# Changing a minibinder against a YopX domain protein

The target is a YopX protein domain-containing protein.

Target sequence: MREIKFRAWDDVSKVMSFSNFEQFDDMMGFRFSHFETEKPIYMQYTGLKDKNGKEIYEGDILDCTCEFLTNFGRTRTGRMGTTIYEVFWRDEGWRERVIRSDSLVSGKDSDGVAVTAKYSKVIGNIYEHPHLLNQE

Starting minibinder sequence: SNFIMTAEQKKKVIKVLKIDVSLMEVTIETLEEEDDEASKKKADEMAPLKDELQKVLDEIKALEDDDPKAEELIKQAKNILQKANEVLSQ

Co-folded model of the target and the binder:
């Protein structure tokens, strides 16, 4: 069930390339020939997809816009709240760290990515979109 | 055969194969960290392929300019990478 694959970042040329089957099958073109680095930064596929079916990788930034609930999660309020998460690996598991939120403290992290992913949209990642890490 | 690998093409091939070896190394480490037999078996199958690719890379590095062996070594590298993809897709 779990697919093991990575994407690779060239921090010199600022280029992202997806690996695994595409990389090995595309050796005719030498897919990394446009990389300047010989030591890419690798980001693992989490095995999770966002609400739109987009694959979530290590370092992805998620926009989780959800309805606030009351009465122990049983009553809808009709009000929406947004939390922006960074996905990362720690302690043998995938974690999410709050970058900014309508309700949570920035910097807090948890192991809730599998649930969060179902309500979230990938909006970028920490390498291609470092500006998303800044609060403005 | 009209295949000729220029010094610039050789440099690019070496760079790409270095990246492929490092990606295989990271893949093996990830598979070994998984808590299941299928992943450990894949790691065991990938390890000799990574070693074979490293040997081909070393042979390419040792080639002189315009060496006709370049075509065969590149073909061997592509074959090894294809086998690695097949292991991962099991």
């Amino acid at each position: 069930m779990r697919e093991i694959k990575f994407r690779a970042w060239d921090d010199v040329s600022k280029v992202m390339s997806f690996s695994n089957f595409e990389q090995f099958d595309d050796m005719m073109g030498f897919r990394f020939s446009h990389f300047e680095t010989e030591k890419p930064i690798y980001m693992q596929y989490t095995g999770l997809k966002d609400k739109n079916g987009k694959e979530i990788y290590e370092g992805d930034i998620l926009d989780c816009t959800c309805e606030f609930l009351t009465n122990f999660g049983r009553t809808r309020t009709g009000r929406m709240g947004t939390t922006i998460y960074e996905v990362f690996w720690r302690d043998e598991g995938w974690r999410e760290r709050v970058i900014r939120s309508d309700s949570l403290v920035s910097g807090k992290d948890s192991d809730g990515v599998a649930v969060t992913a179902k309500y979230s949209k990938v909006i970028g990642n920490i390498y291609e979109h470092p500006h998303l890490l800044n609060q403005e | 055969s009209n295949f000729i690998m220029t010094a610039e093409q050789k440099k690019k091939v070496i760079k790409v194969l270095k990246i492929d070896v490092s990606l295989m190394e990271v893949t093996i480490e990830t598979l070994e960290e998984e808590d299941d037999e299928a992943s450990k078996k894949k790691a065991d199958e990938m390890a000799p392929l990574k070693d074979e690719l490293q040997k081909v890379l070393d042979e390419i590095k040792a080639l002189e300019d315009d060496d006709p062996k370049a075509e065969e070594l590149i073909k061997q590298a592509k074959n090894i990478l294809q086998k690695a993809n097949e292991v991962l897709s099991q």

All structures and effects described here came from computation, not from experiment.

## Trial 1

The binder's first helix was mutated from V to Y at position 26, where valine rested on the target's F6 and Y42. The result was a predicted loss. Tyrosine kept both partners and reached Q44, but binder T30 lost touch with target I4, so the ring may have crowded its neighbours. The starting design remained the parent sequence, meaning the best design so far.

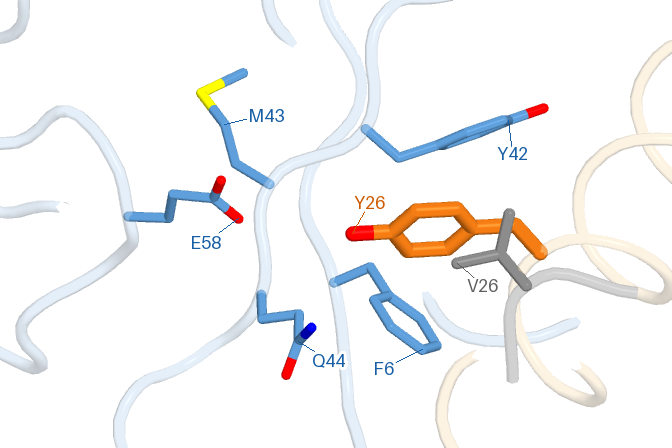
V to Y at position 26 near target F6, Y42 and Q44, with the old side chain gray, the new one orange and target residues blue. These views use one predicted model apiece and draw its polar contacts as dashes; the text counts only contacts that most of the models share.

## Trial 2

Three mutations came together: I to S at position 19, L to A at 23 and L to Y at 81. The isoleucine had touched target F32, F35, E38 and P40, the first leucine F6, S19 and Y42, and the second F24. A large predicted loss followed, with no reliable binding arrangement. Shrinking two central hydrophobic side chains probably left an aromatic surface uncovered, though no mutation can be blamed individually.

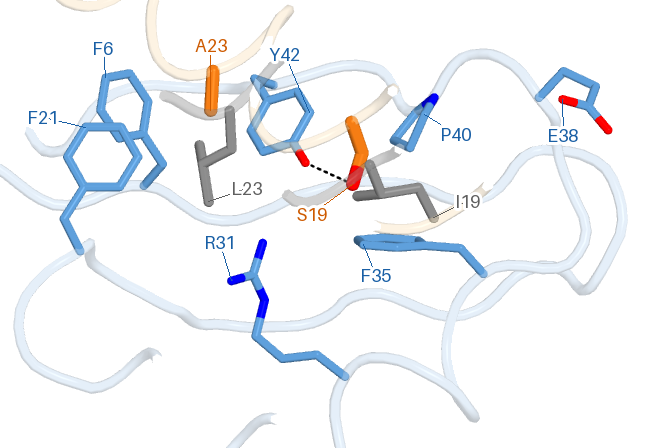
I to S at 19 and L to A at 23, beside target F6, F35, P40 and Y42.

## Trial 3

K became P at position 15, in the first helix. Lysine had hydrogen-bonded to the backbone of target F35 and lain against F35 and E38. The predicted loss was large, and the complex could not be modelled with confidence. Proline cannot donate that bond and tends to disrupt helices, and either could have mattered.

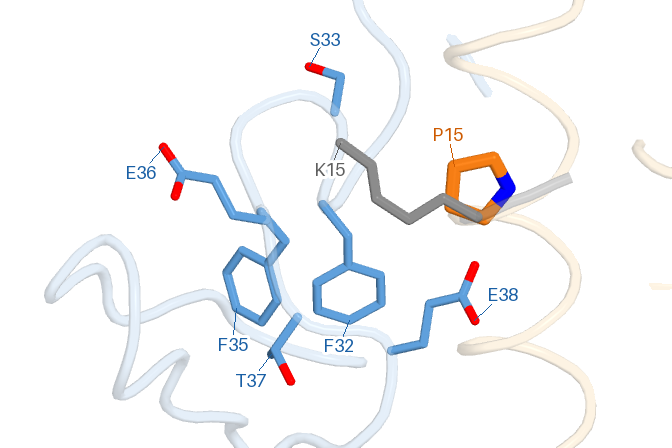
K to P at 15, with target F35, E38 and their neighbours.

## Trial 4

This trial combined T to H at position 30, L to Y at 81 and N to W at 85. The old residues touched target I4 and F6, F24, and F21, respectively, with the asparagine also bonding to the F21 backbone. Together they gave a predicted loss. Histidine hydrogen-bonded to target Q44, tyrosine bonded to R31, and tryptophan lay on F21 and E22. The new contacts apparently did not make up for those given up.

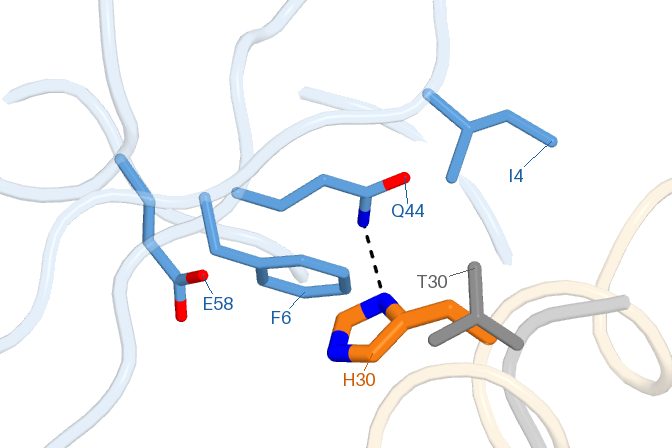
T to H at 30, near target I4, F6 and Q44.

## Trial 5

The threonine facing target I4 and F6 was changed alone, T to A at position 30. This brought a predicted gain, and the variant became the parent sequence. Alanine touched only I4, so added contact was not the explanation. A small, helix-favoring residue may simply sit more easily against this hydrophobic patch.

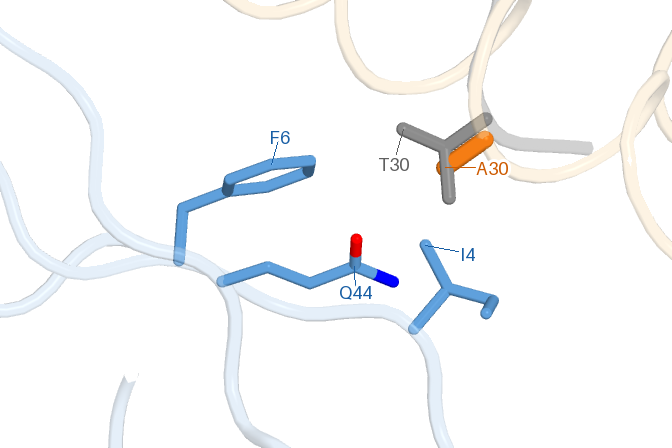
T to A at 30, facing target I4, F6 and Q44.

## Trial 6

The mutations were K to V at position 18, L to E at 23 and A to D at 84. Lysine had formed a salt bridge with target E38, leucine had nestled among F6, S19, F21, F32 and Y42, and alanine had touched F21. The set produced a large predicted loss. Valine only grazed E38, and aspartate found no stable partner. Glutamate bonded to target S19 and R31 but left F6 and F21. Placing charges against aromatic rings while removing a salt bridge was probably costly.

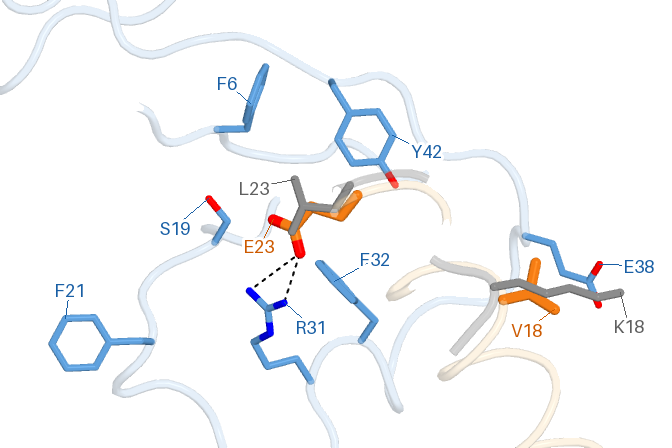
L to E at 23 and K to V at 18, with target F6, R31, E38 and Y42.

## Trial 7

In the third helix, L to A at position 81 trimmed a side chain lying on target F21 and F24. The prediction was essentially unchanged, and the parent sequence was kept. Alanine merely brushed target M28, which suggests that the leucine's contacts had contributed little.

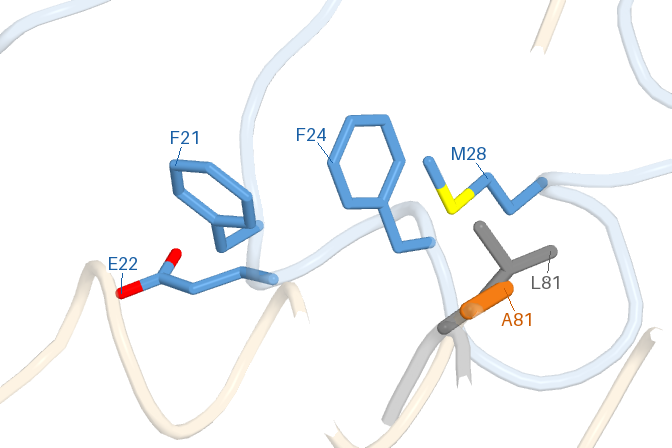
L to A at 81, near target F21, F24 and M28.

## Trial 8

V to Y at position 13 enlarged a first-helix residue touching target M28 and F30. Neither a gain nor a loss was predicted, so valine stayed. Tyrosine met the same two partners, implying room for a ring here but little reward for one.

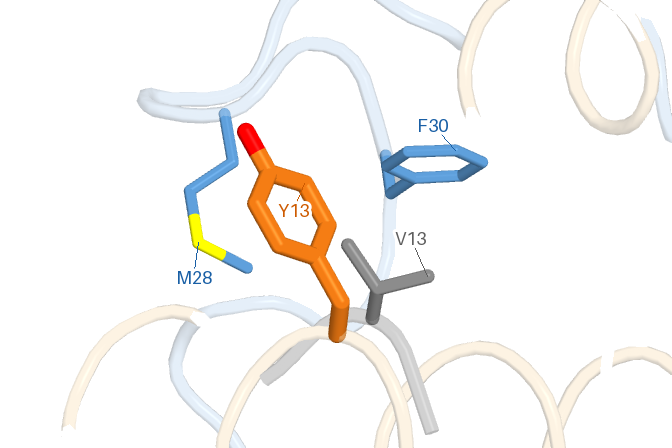
V to Y at 13, beside target M28 and F30.

## Trial 9

K to L at position 18 was joined by A to L at 30 and N to K at 85. The original residues had paired with target E38, touched I4 and bonded to the F21 backbone, respectively. The outcome was a large predicted loss, with no dependable model of the complex. Both the missing salt bridge and renewed bulk at position 30 were plausible causes, but the trial could not separate them from the third mutation.

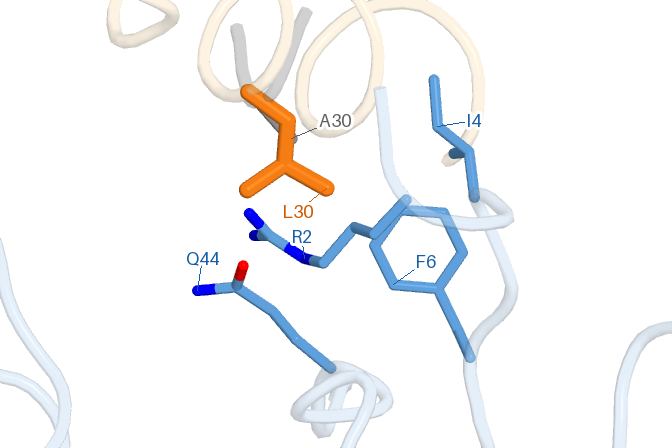
A to L at 30, near target I4, F6 and Q44.

## Trial 10

D was changed to Y at position 20, where the first helix had made a salt bridge with target R31. A predicted gain made this the new parent sequence. Tyrosine lay against target F21 and F32 and hydrogen-bonded to the backbone of N20. Its ring likely suited these aromatic neighbours better than a charge did, while its hydroxyl could still satisfy a polar partner.

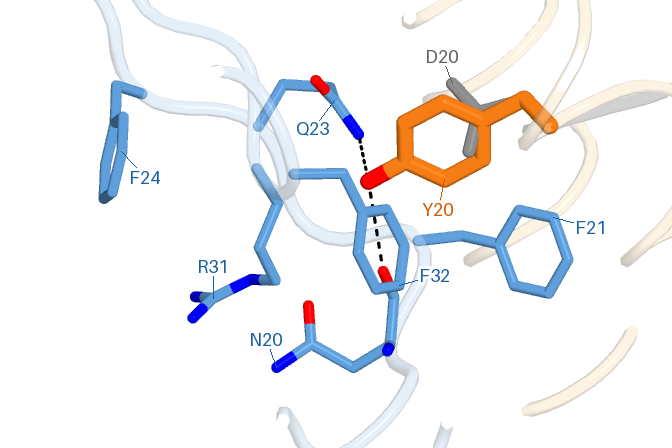
D to Y at 20, among target N20, F21, R31 and F32.

## Trial 11

This variant carried K to L at position 15, Y to F at 20 and N to S at 85. Lysine had bonded to the backbone of target S33 and F35, tyrosine had bonded to N20, and asparagine had touched F21 and E22. A loss was predicted. Leucine still lay along the target's F35 loop, phenylalanine met F21, F30 and F32, and serine kept F21. The hydrogen bonds from positions 15 and 20 were gone, which may explain the decline.

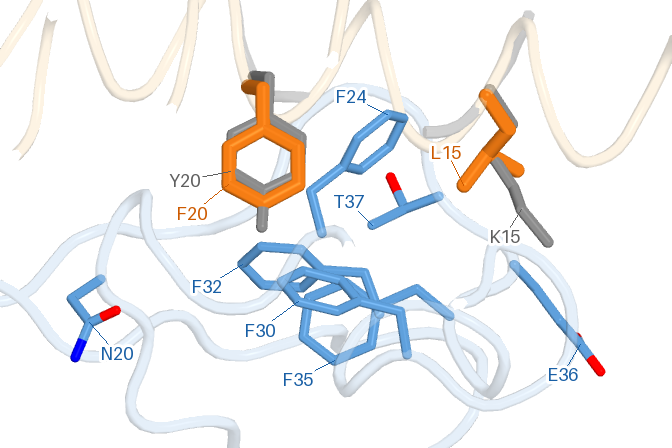
K to L at 15 and Y to F at 20, with target N20, F30, F32 and F35.

## Trial 12

K to L at position 15 and N to S at 85 were next paired with V to A at 26, whose valine covered target F6 and Y42. This time the predicted loss was large. Leucine hardly reached target F35 and T37, serine only skimmed F21, and alanine kept F6 but not Y42. Weakening two points along the first helix may have loosened its whole fit.

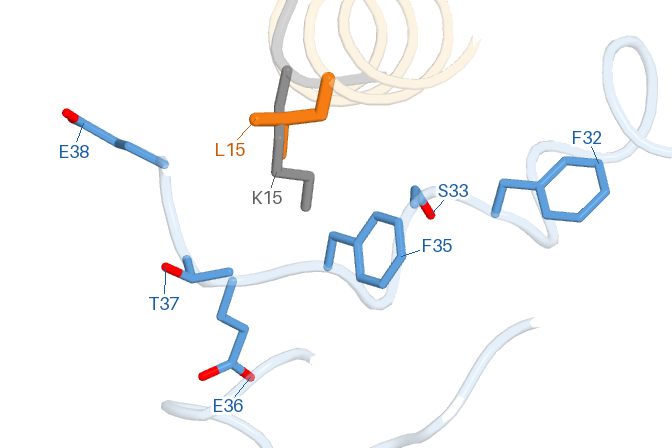
K to L at 15, against the target stretch from F32 to E38.

## Trial 13

The changes were M to Y at position 24, E to L at 71 and K to R at 78. Methionine had touched target F21 and glutamate M27, while lysine had bonded to the backbone of F24, D26 and G29. They led to a large predicted loss. Tyrosine and leucine made no lasting contact, and arginine only rested on target F24. Its broad, flat tip may not fit where lysine's compact amine did, although that mutation was not isolated.

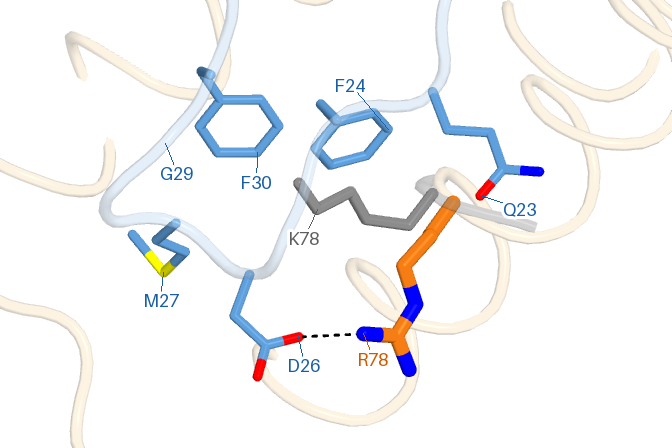
K to R at 78, beside target F24, D26, M27 and G29.

## Trial 14

K to L at position 15 was tested alone, replacing the lysine bonded to target S33 and F35. The predicted loss was large, and no trustworthy bound arrangement emerged. Leucine, unlike proline, suits a helix, so the missing amine was the likeliest cause common to both. The contacts did not explain why the same mutation fared less badly alongside others in trial 11.

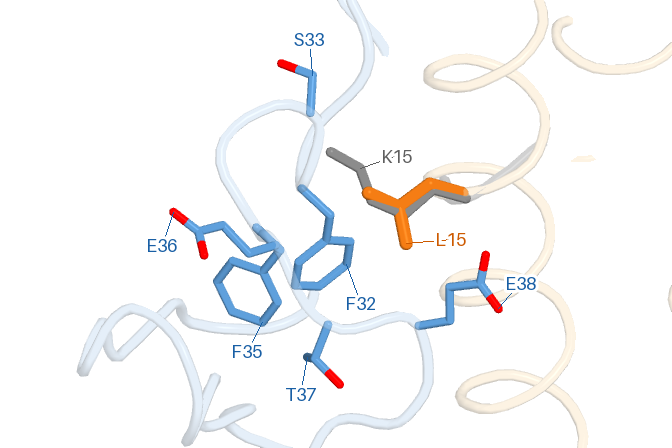
K to L at 15, overlaid on the parent's pose near target S33, F35 and E38.

## Trial 15

At the end of the first helix, E to R at position 33 replaced a residue with no consistent target partner. The prediction stayed about level, and the mutation was not kept. Arginine hydrogen-bonded to target Q44 and lay on W89, but contacts with E36 and E22 disappeared elsewhere, perhaps offsetting this.

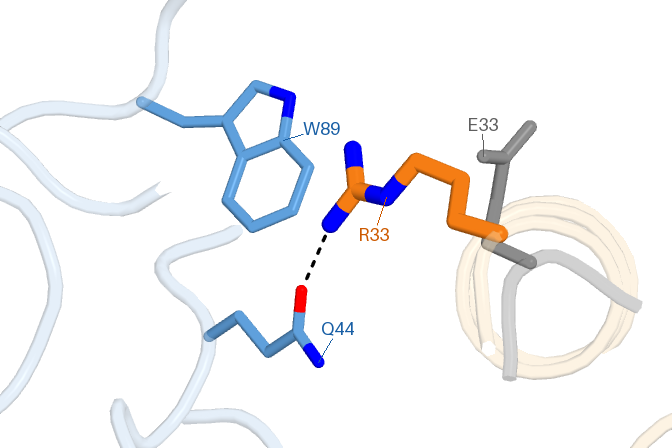
E to R at 33, with target Q44 and W89.

## Trial 16

T became I at position 27, where threonine had only lightly touched target I4, F6 and F21. The mutation registered a predicted loss. Isoleucine made fuller contact with F6 and F21, while binder N85 lost target E22. These small shifts did not clearly account for the outcome.

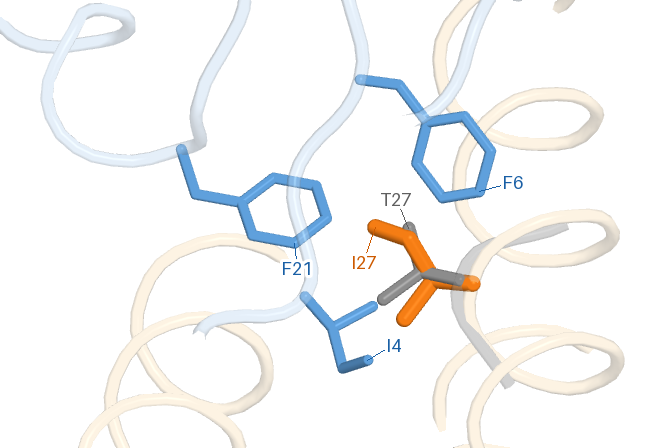
T to I at 27, near target I4, F6 and F21.

## Trial 17

S to G at position 22, E to R at 33 and N to S at 85 were combined. Serine had hydrogen-bonded to target Y42, glutamate had lacked a partner, and asparagine had touched F21 and E22. The combination yielded a predicted gain and became the parent sequence. Glycine scarcely touched Y42, arginine again engaged Q44 and W89, and the new serine rested on F21. Since the arginine alone had been neutral, the smaller residues may have eased the fit, but no single mutation could be credited.

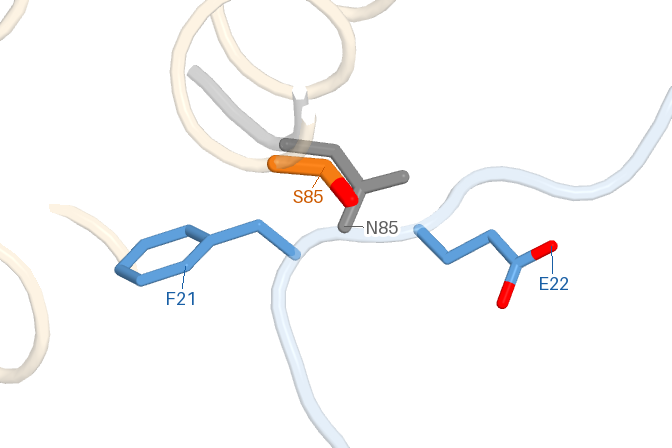
N to S at 85, beside target F21 and E22.

## Trial 18

The binder received Y to D at position 20, R to A at 33 and S to D at 85. Tyrosine had lain on target F21 and F32 and bonded to N20 and Q23, arginine had engaged Q44 and W89, and serine had touched F21. A large loss was predicted. Both aspartates made only glancing contact, and alanine made no steady contact. This was consistent with trial 10, where the aromatic patch favored tyrosine over aspartate.

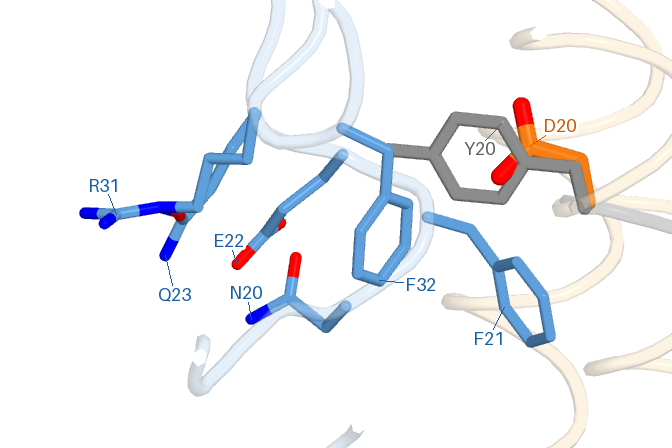
Y to D at 20, among target N20, F21, Q23 and F32.

## Trial 19

L to K at position 88 altered a third-helix residue resting on target F21. It came out as a predicted loss. Lysine kept F21 and bonded to the backbone of target I4, but binder L23 lost F32 and binder M46 lost F21. The new bond probably did not repay the disturbed hydrophobic packing.

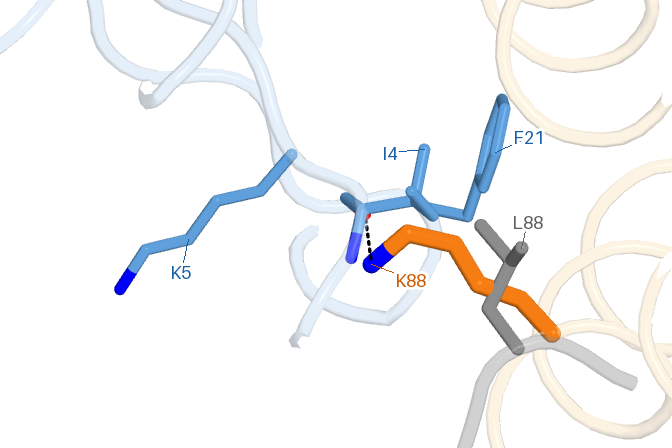
L to K at 88, near target I4, K5 and F21.

## The best design and what the target wants

The best design came from trial 17 and carried five mutations: D to Y at position 20, S to G at 22, T to A at 30, E to R at 33 and N to S at 85. It showed a large predicted gain over the start, with a confidently modelled interface.

Final sequence: SNFIMTAEQKKKVIKVLKIYVGLMEVTIEALEREDDEASKKKADEMAPLKDELQKVLDEIKALEDDDPKAEELIKQAKNILQKASEVLSQ

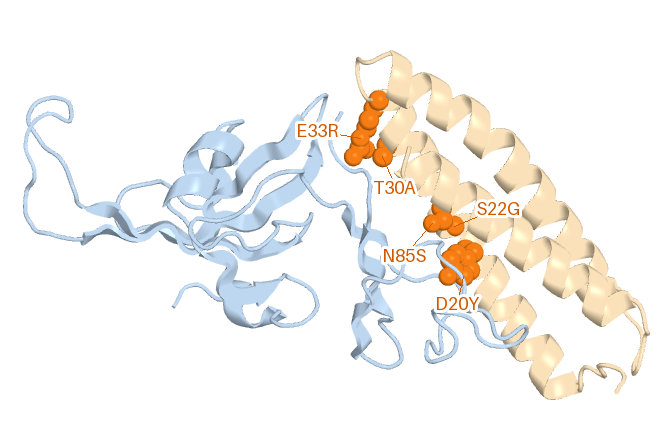
The whole final complex, with the target pale blue, the binder pale orange and side chains that differ from the start as orange spheres.

The predictions favor a hydrophobic helix face, with binder I19, L23 and V26 covering target F6, F32, F35 and Y42, and binder L88 against target F21. Position 20 suits a tyrosine, which offers both a ring and a hydrogen bond, while position 30 suits a small alanine.

Around this core, the predictions favor lysines. Binder K15, which bonds to the backbone of target S33 and F35, has the strongest support. Binder K78, bonded to the loop from F24 to G29, and binder K18, paired with E38, also seem worth keeping, although they were changed only in combinations. The same caution applies to the benefit of binder G22, R33 and S85. Positions 13 and 81 appear more tolerant.

The predictions argue against removing the amine at position 15, adding bulk at 26 or 27 and probably at 30, and placing charges against the aromatic patch around target F21. Extra contacts alone did not reliably improve predicted binding.